A phenylalanine, the only aromatic residue in the site, lay among the strands and acidic loops of the target, a VOC domain-containing protein. All structures and outcomes were computed rather than measured, so each statement about binding is a prediction from a modeled interface.

Target sequence: MWGNTLRITASTVSLTVDDVAASKRFFTTHLGYVEQAAAEGFASLSRDDDAVDVVLLARGTEVLPADQRDRHAGGLILAFTTSGIEHEEKRLRAEGVEITMPLREEPWGERLFQIADPNGVIVQFVEWATPSGPEHA

Starting minibinder sequence: GALEEARRVLRRYIELLEEFMAQGPIEPELLETARQYARELEEATDALEEAIREGDEERAERVKQRILALLAEAFMVIFQIRKALKRQ

In silico complex, binder last:
Amino acid sequence: MWGNTLRITASTVSLTVDDVAASKRFFTTHLGYVEQAAAEGFASLSRDDDAVDVVLLARGTEVLPADQRDRHAGGLILAFTTSGIEHEEKRLRAEGVEITMPLREEPWGERLFQIADPNGVIVQFVEWATPSGPEHA
Amino acid sequence: GALEEARRVLRRYIELLEEFMAQGPIEPELLETARQYARELEEATDALEEAIREGDEERAERVKQRILALLAEAFMVIFQIRKALKRQ
């Protein structure tokens, strides 16, 4: 009996950023994350829903292989599937958040927009379009 | 300073672990892992204090980096405990 017995019970993304305090403020102020702990060069953030837990680390951390310690977290997207993203885009814009990709709908029914935090971390909000109907317009 | 921040975060880590223990059972292996990180963080904090007291700036920086790495790993265990308790 072969089996993929891999069972994931939690997911955390650790992000190397140049300004940990700035990203911490961004995630807690605009994205509903709660600070669990923080120190210079470190922050641990979570939400009470399905969002991935976030750890923020300054450059140089021994958590990473030596050749990766002096790199800012780039080339990634934190994508959250949720509802009411038109309202969320308006709220985030009113709060002064940089909208890097305004709300749009793809031909396959995906609705999305993207924002950037002060360190350039890209966050994407995704909502699937509901079938046509007056209550969904 | 760094020493005071390290002590504060270690206290926070222990407080969170105690709060979770009060909420329900934690798998013994996961709990032991969390306690092991507390011991390692305590040892690293003591080493940081010693390096600062001796004026050894290179060692203090190495120990600070070790503390940050330990915190990252320790809080992943905290997140796992929190999620396990919510599924109960």
């Amino acid at each position: 009996m072969w089996g993929n017995t891999l069972r994931i019970t939690a997911s955390t993304v650790s992000l190397t950023v140049d300004d940990v305090a700035a990203s911490k403020r961004f995630f807690t102020t605009h994205l509903g994350y709660v600070e669990q702990a923080a120190a210079e060069g470190f922050a641990s953030l979570s939400r009470d829903d399905d969002a991935v837990d976030v750890v923020l680390l300054a450059r140089g951390t021994e958590v990473l292989p030596a050749d990766q310690r002096d790199r800012h977290a780039g080339g990634l997207i934190l994508a959250f599937t949720t509802s009411g993203i038109e309202h969320e885009e308006k709220r985030l814009r009113a709060e002064g958040v940089e909208i890097t990709m305004p709300l749009r709908e793809e031909p396959w029914g995906e609705r999305l927009f993207q924002i950037a935090d002060p360190n350039g971390v890209i966050v994407q909000f995704v909502e699937w379009a509901t079938p046509s109907g007056p209550e969904h317009a | 300073g760094a020493l005071e921040e390290a002590r504060r975060v270690l206290r926070r880590y222990i407080e969170l672990l105690e709060e979770f223990m009060a909420q329900g059972p934690i798998e013994p292996e996961l709990l032991e892992t969390a306690r092991q990180y507390a011991r390692e963080l305590e040892e690293a904090t003591d080493a940081l204090e010693e390096a600062i007291r001796e004026g050894d700036e290179e060692r203090a920086e190495r120990v600070k980096q070790r503390i940050l790495a330990l915190l990252a790993e320790a809080f992943m265990v905290i997140f796992q405990i929190r999620k396990a308790l919510k599924r109960q």

The 88-residue binder faced the site with helices 1 and 3. Each mutant was compared with the parent sequence, meaning the best design up to that point.

E5D/M76I changed a helix 1 glutamate touching target A39 and E40, and a helix 3 methionine resting on target T12. The mutant ranked higher and became the parent sequence. Both positions kept their partners, while binder E73 gained contact with target V63 and binder A69 lost it with target E62. These shifts did not clearly explain the gain.

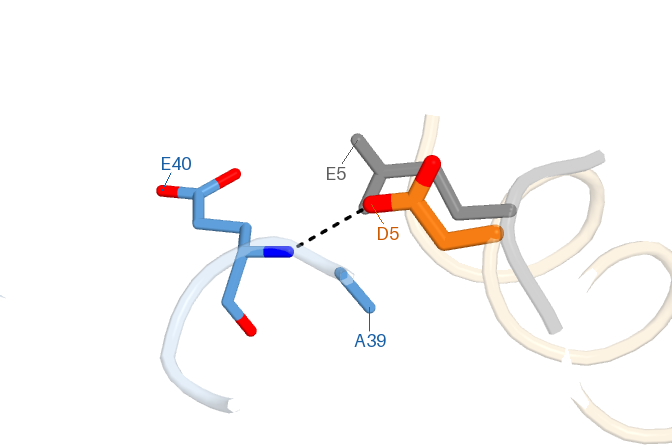
E5D beside target A39 and E40, with the old side chain gray, the new one orange and target residues blue. In every panel, a dashed line is a polar contact in that particular model; the description keeps to bonds found in a majority of the models.

D5R/Q65K replaced the aspartate hydrogen-bonded to the target E40 backbone and a helix 3 glutamine against target E62. Predicted affinity decreased. Binder R5 formed a salt bridge with E40, but K65 only grazed E62. Lost interactions, including bonds to the target A38, E40 and R47 backbones, probably outweighed the new charge pair.

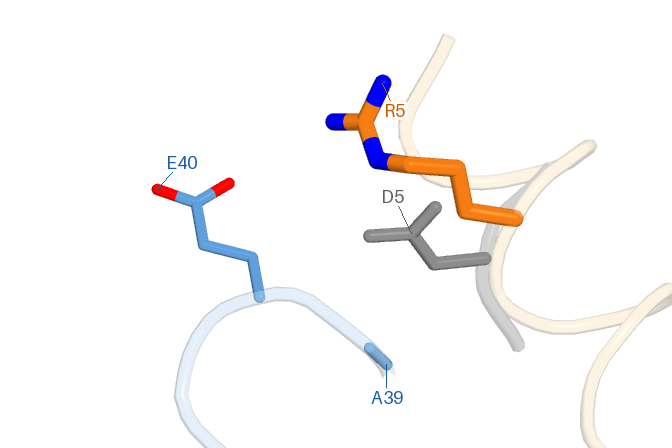
D5R near target A39 and E40.

R8I/K83L removed a helix 1 arginine bonded to the target A38 backbone and a helix 3 lysine touching target A10 and D53. It scored below the parent sequence. Binder I8 found no stable partner, and L83 retained only A10, consistent with hydrocarbon side chains being unable to replace polar bonds.

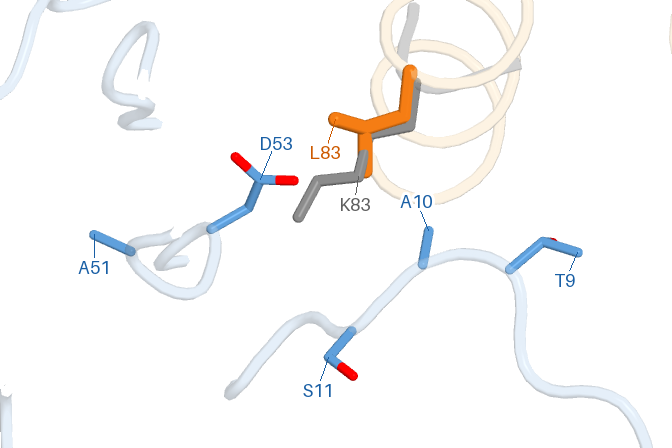
K83L among target A10, A51 and D53.

K83R alone exchanged that same lysine, whose link to target D53 was a salt bridge. The calculation favored the swap, and it was carried forward. Arginine preserved both contacts and added hydrogen bonds to the target D49 and A51 backbones. Its broad guanidinium group likely suited this loop by offering more donors with the same charge.

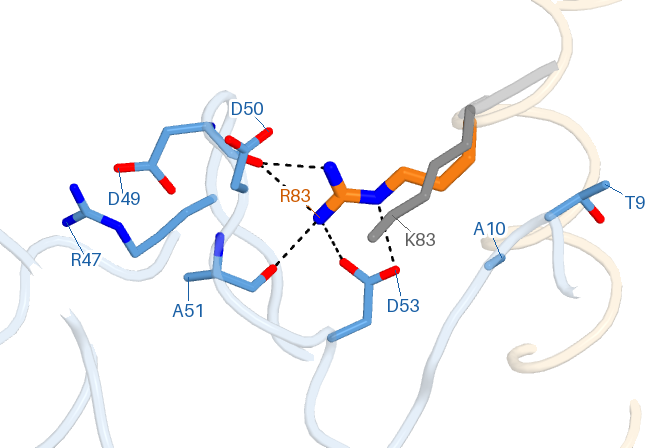
K83R with target A10, D49, A51 and D53.

E73K reversed the charge of a helix 3 residue that brushed target V63. The mutant ranked about level with the parent sequence and was not kept. Lysine settled more closely against V63, apparently to little benefit.

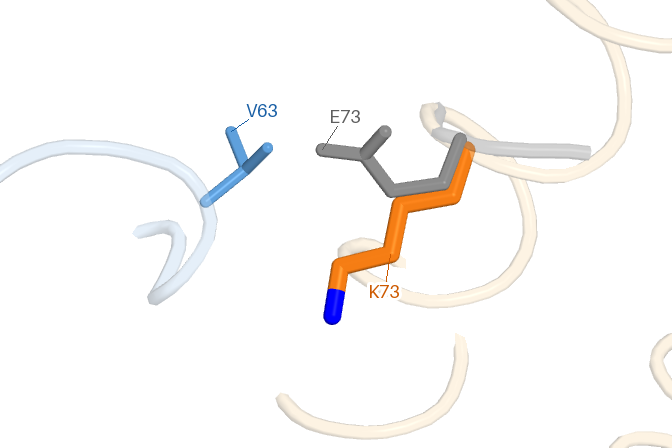
E73K next to target V63.

D5W/L71F put aromatic rings in place of the aspartate at target A39 and E40 and a helix 3 leucine on target F42. Predicted affinity decreased sharply. Binder W5 still touched A39 and F71 still met F42, but the E40 backbone bond disappeared. That loss or the added bulk may have been responsible.

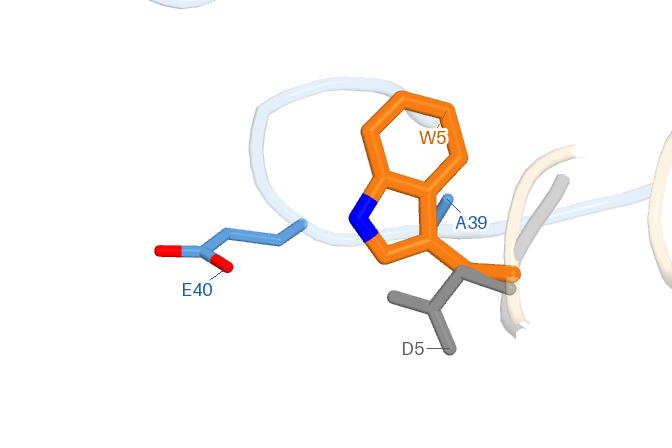
D5W beside target A39 and E40.

L16K/F75M altered a helix 1 leucine skimming target Q36 and a helix 3 phenylalanine seated on target A37, F42 and S44. This pair ranked far lower. Binder K16 hydrogen-bonded to Q36 and M75 kept the ring's partners, while binder R12 left A37. A flexible methionine may have covered the strands less well, although the lysine could also have contributed.

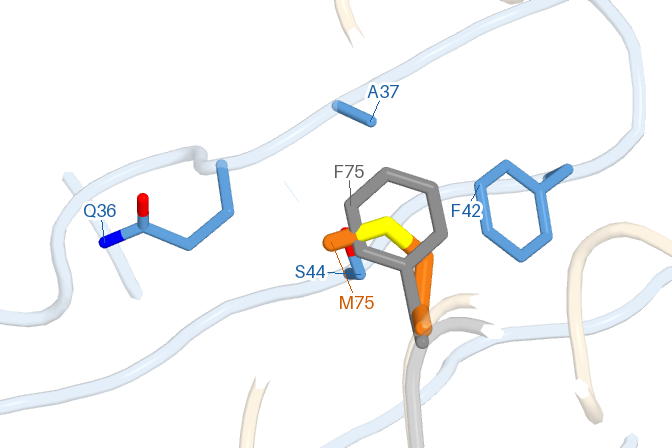
F75M against target Q36, A37, F42 and S44.

R12Y/R83H replaced a helix 1 arginine engaging target Q36 and A37, along with the arginine spanning target A10, D49, A51 and D53. The calculation strongly disfavored it. Binder Y12 made only glancing contact, and H83 kept A10 but lost the backbone bonds and traded the D53 salt bridge for a hydrogen bond. Binder R82 also released target R47 and D48, suggesting a wider disruption of the polar network.

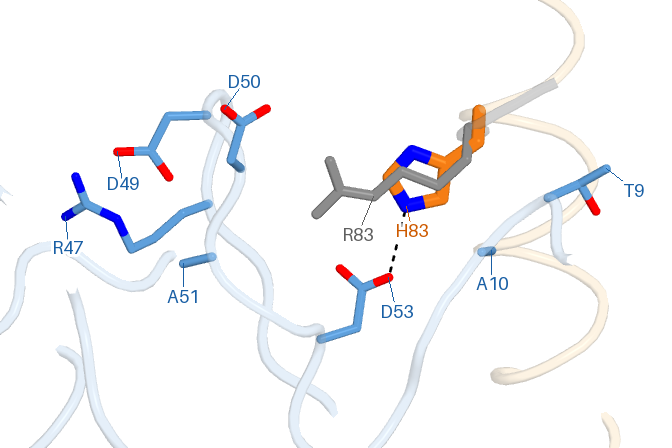
R83H with target A10, D49, A51 and D53.

L71Y/F79L changed the leucine on target F42 and a helix 3 phenylalanine covering target T12, S44, L45, S46 and D53. The mutant scored above the parent sequence and replaced it. Binder Y71 reached target A39 as well as F42, L79 touched only D53, and binder K86 gained a salt bridge to target D48. Wider tyrosine packing or less bulk beside D53 could have helped, but neither swap was tested alone.

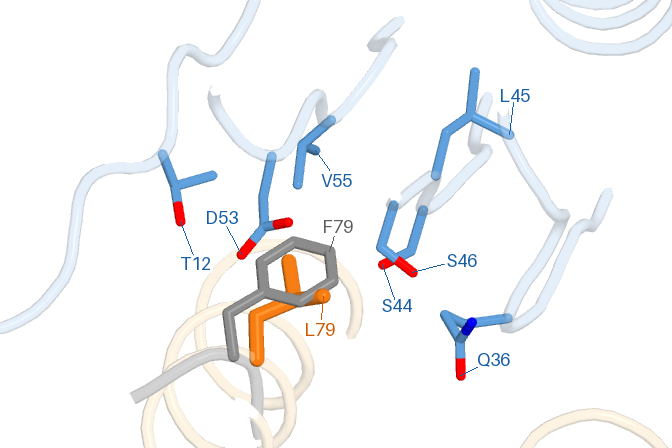
F79L over target T12, S44, S46 and D53.

Y71L/F75M removed the neighboring rings that together covered target A37, A39, F42 and S44. Predicted affinity decreased greatly. Binder L71 lost A39, whereas M75 kept its position's contacts and added target Q36. Both mutants containing F75M fared poorly, hinting that aromatic shape mattered more than reach.

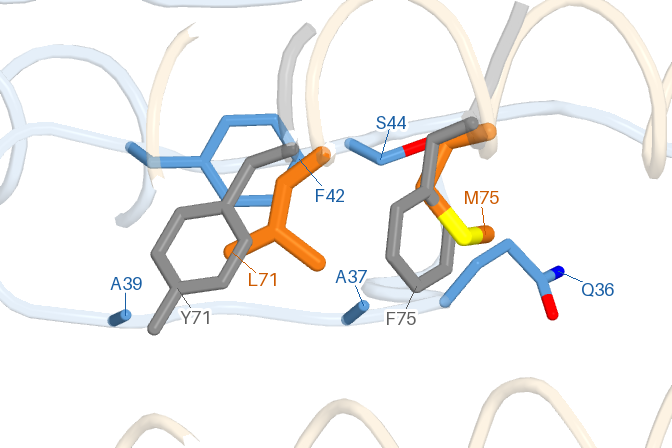
Y71L/F75M around target A37, A39, F42 and S44.

R8I/A72L exchanged the arginine bonded to the target A38 backbone and a helix 3 alanine on target L57. It ranked lower. Binder L72 extended to target V55 and V63, but I8 again lacked a lasting contact. The extra packing may not have repaid the missing hydrogen bond.

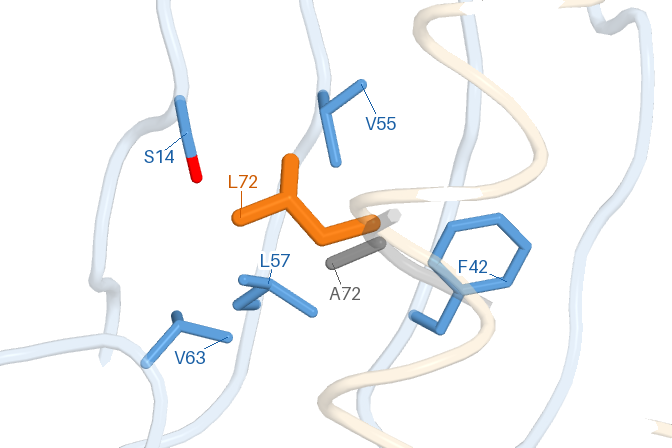
A72L among target V55, L57 and V63.

R12H/A69M changed the arginine bonded to the target Q36 backbone and a helix 3 alanine lightly touching target T61, E62 and V63. It scored far below the parent sequence. Binder H12 kept the bond and added target A37, M69 leaned on V63, and binder R83 shifted its packing from target A10 to D53. The contacts did not explain so large a drop.

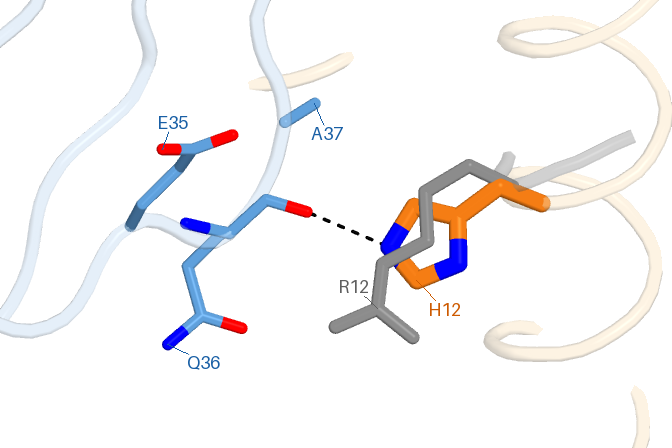
R12H alongside target E35, Q36 and A37.

F20Y/L30Q/E73K/I78L combined the earlier swap near target V63 with swaps in helices 1, 2 and 3 at positions lacking stable target contact. Predicted affinity increased, and all four were retained. Binder Y20 grazed target Q36 and K73 rested on V63, while Q30 and L78 remained unengaged. Because E73K alone had been neutral in an earlier background, the other swaps may have contributed, perhaps through the binder's own packing.

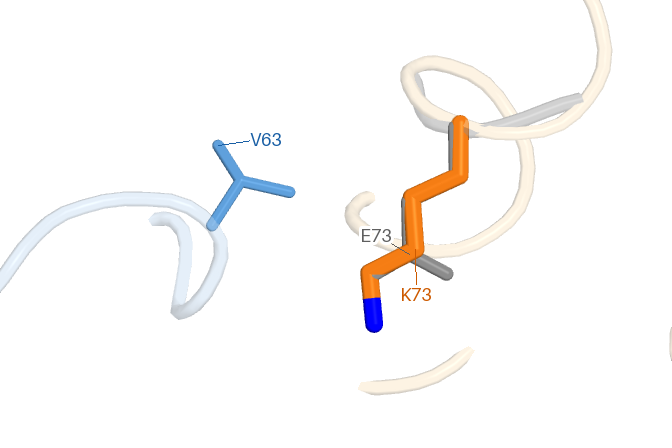
E73K beside target V63.

D5K/L68F replaced the aspartate at target A39 and E40 and a helix 3 leucine against target G41. The mutant ranked much lower. Binder K5 traded its contacts for an E40 salt bridge, F68 added target A58 and T61, and binder F75 slipped off target S44. As with arginine and tryptophan at position 5, losing the backbone bond may have been costly, though the new ring could also have disturbed the fit.

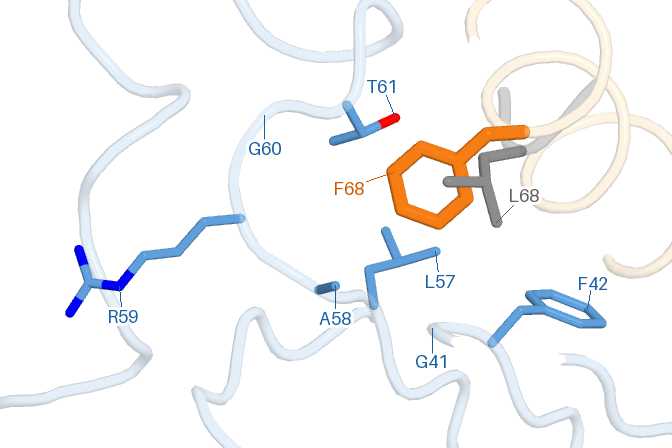
L68F near target G41, A58 and T61.

R12S/L79R exchanged the arginine at the target Q36 backbone and the leucine against target D53. It was heavily disfavored by the calculation. The model gave no reliable placement from which to read new contacts. Serine may have been too short to reach Q36, or arginine difficult to accommodate over the strands.

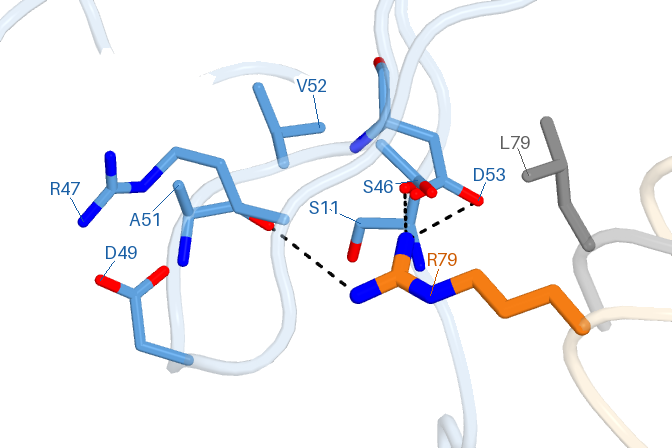
L79R with target S46, R47 and D53.

L16M/Y71L/R82Q/K86R altered the leucine on target Q36, the tyrosine on target A39 and F42, and two helix 3 residues salt-bridged to target D48. The mutant scored far below the parent sequence. Binder M16 kept Q36, L71 lost A39, Q82 bonded to target S46, and R86 touched D48 while bonding to the target R47 backbone. Both salt bridges vanished, plausibly compounding the loss of the ring.

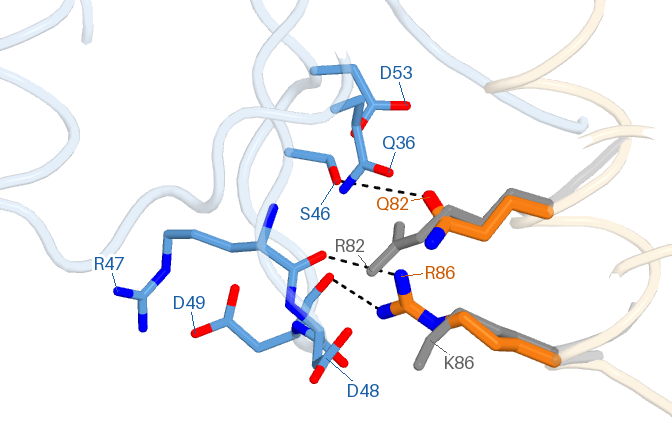
R82Q/K86R around target S46, R47 and D48.

The best design overall carried E5D/F20Y/L30Q/L71Y/E73K/M76I/I78L/F79L/K83R. It ranked far higher than the starting design, and its interface was predicted with confidence.

Final sequence: GALEDARRVLRRYIELLEEYMAQGPIEPEQLETARQYARELEEATDALEEAIREGDEERAERVKQRILALYAKAFIVLLQIRRALKRQ

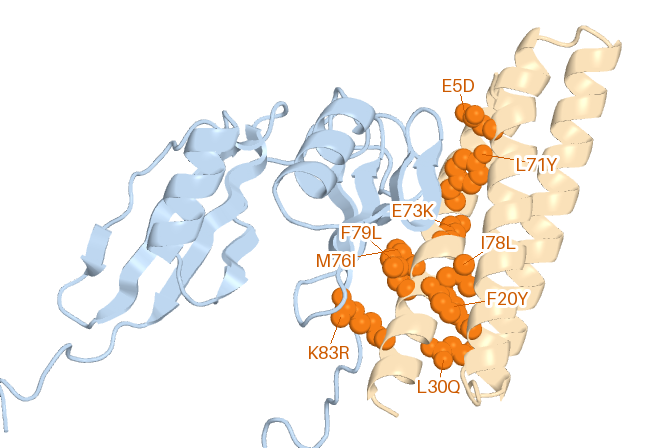
The final complex, with the target pale blue, the binder pale orange and side chains that differ from the start as orange spheres.

Taken together, the predictions favored a largely hydrophobic helix 3 face across the target strands. Aromatic binder residues Y71 and F75 met target F42, while the smaller A72, I76 and L79 rested on target L57, T12 and D53, respectively. Around the acidic loop, they favored positive side chains: binder R82 and K86 for target D48, and especially binder R83, which joined a salt bridge to target D53 with backbone hydrogen bonds. K83R was the only gain isolated by a single swap, so the other preferences were inferred from combinations.

On helix 1, the predictions favored binder D5, R8 and R12, hydrogen-bonded to the backbones of target E40, A38 and Q36. They disfavored mutants that replaced these polar residues, removed the rings at binder positions 71 or 75, or gave up the salt bridges to target D48 or D53. Extra bulk at binder positions 68, 69 or 72, or a new charge pair with target E40, did not rescue the mutants that carried it.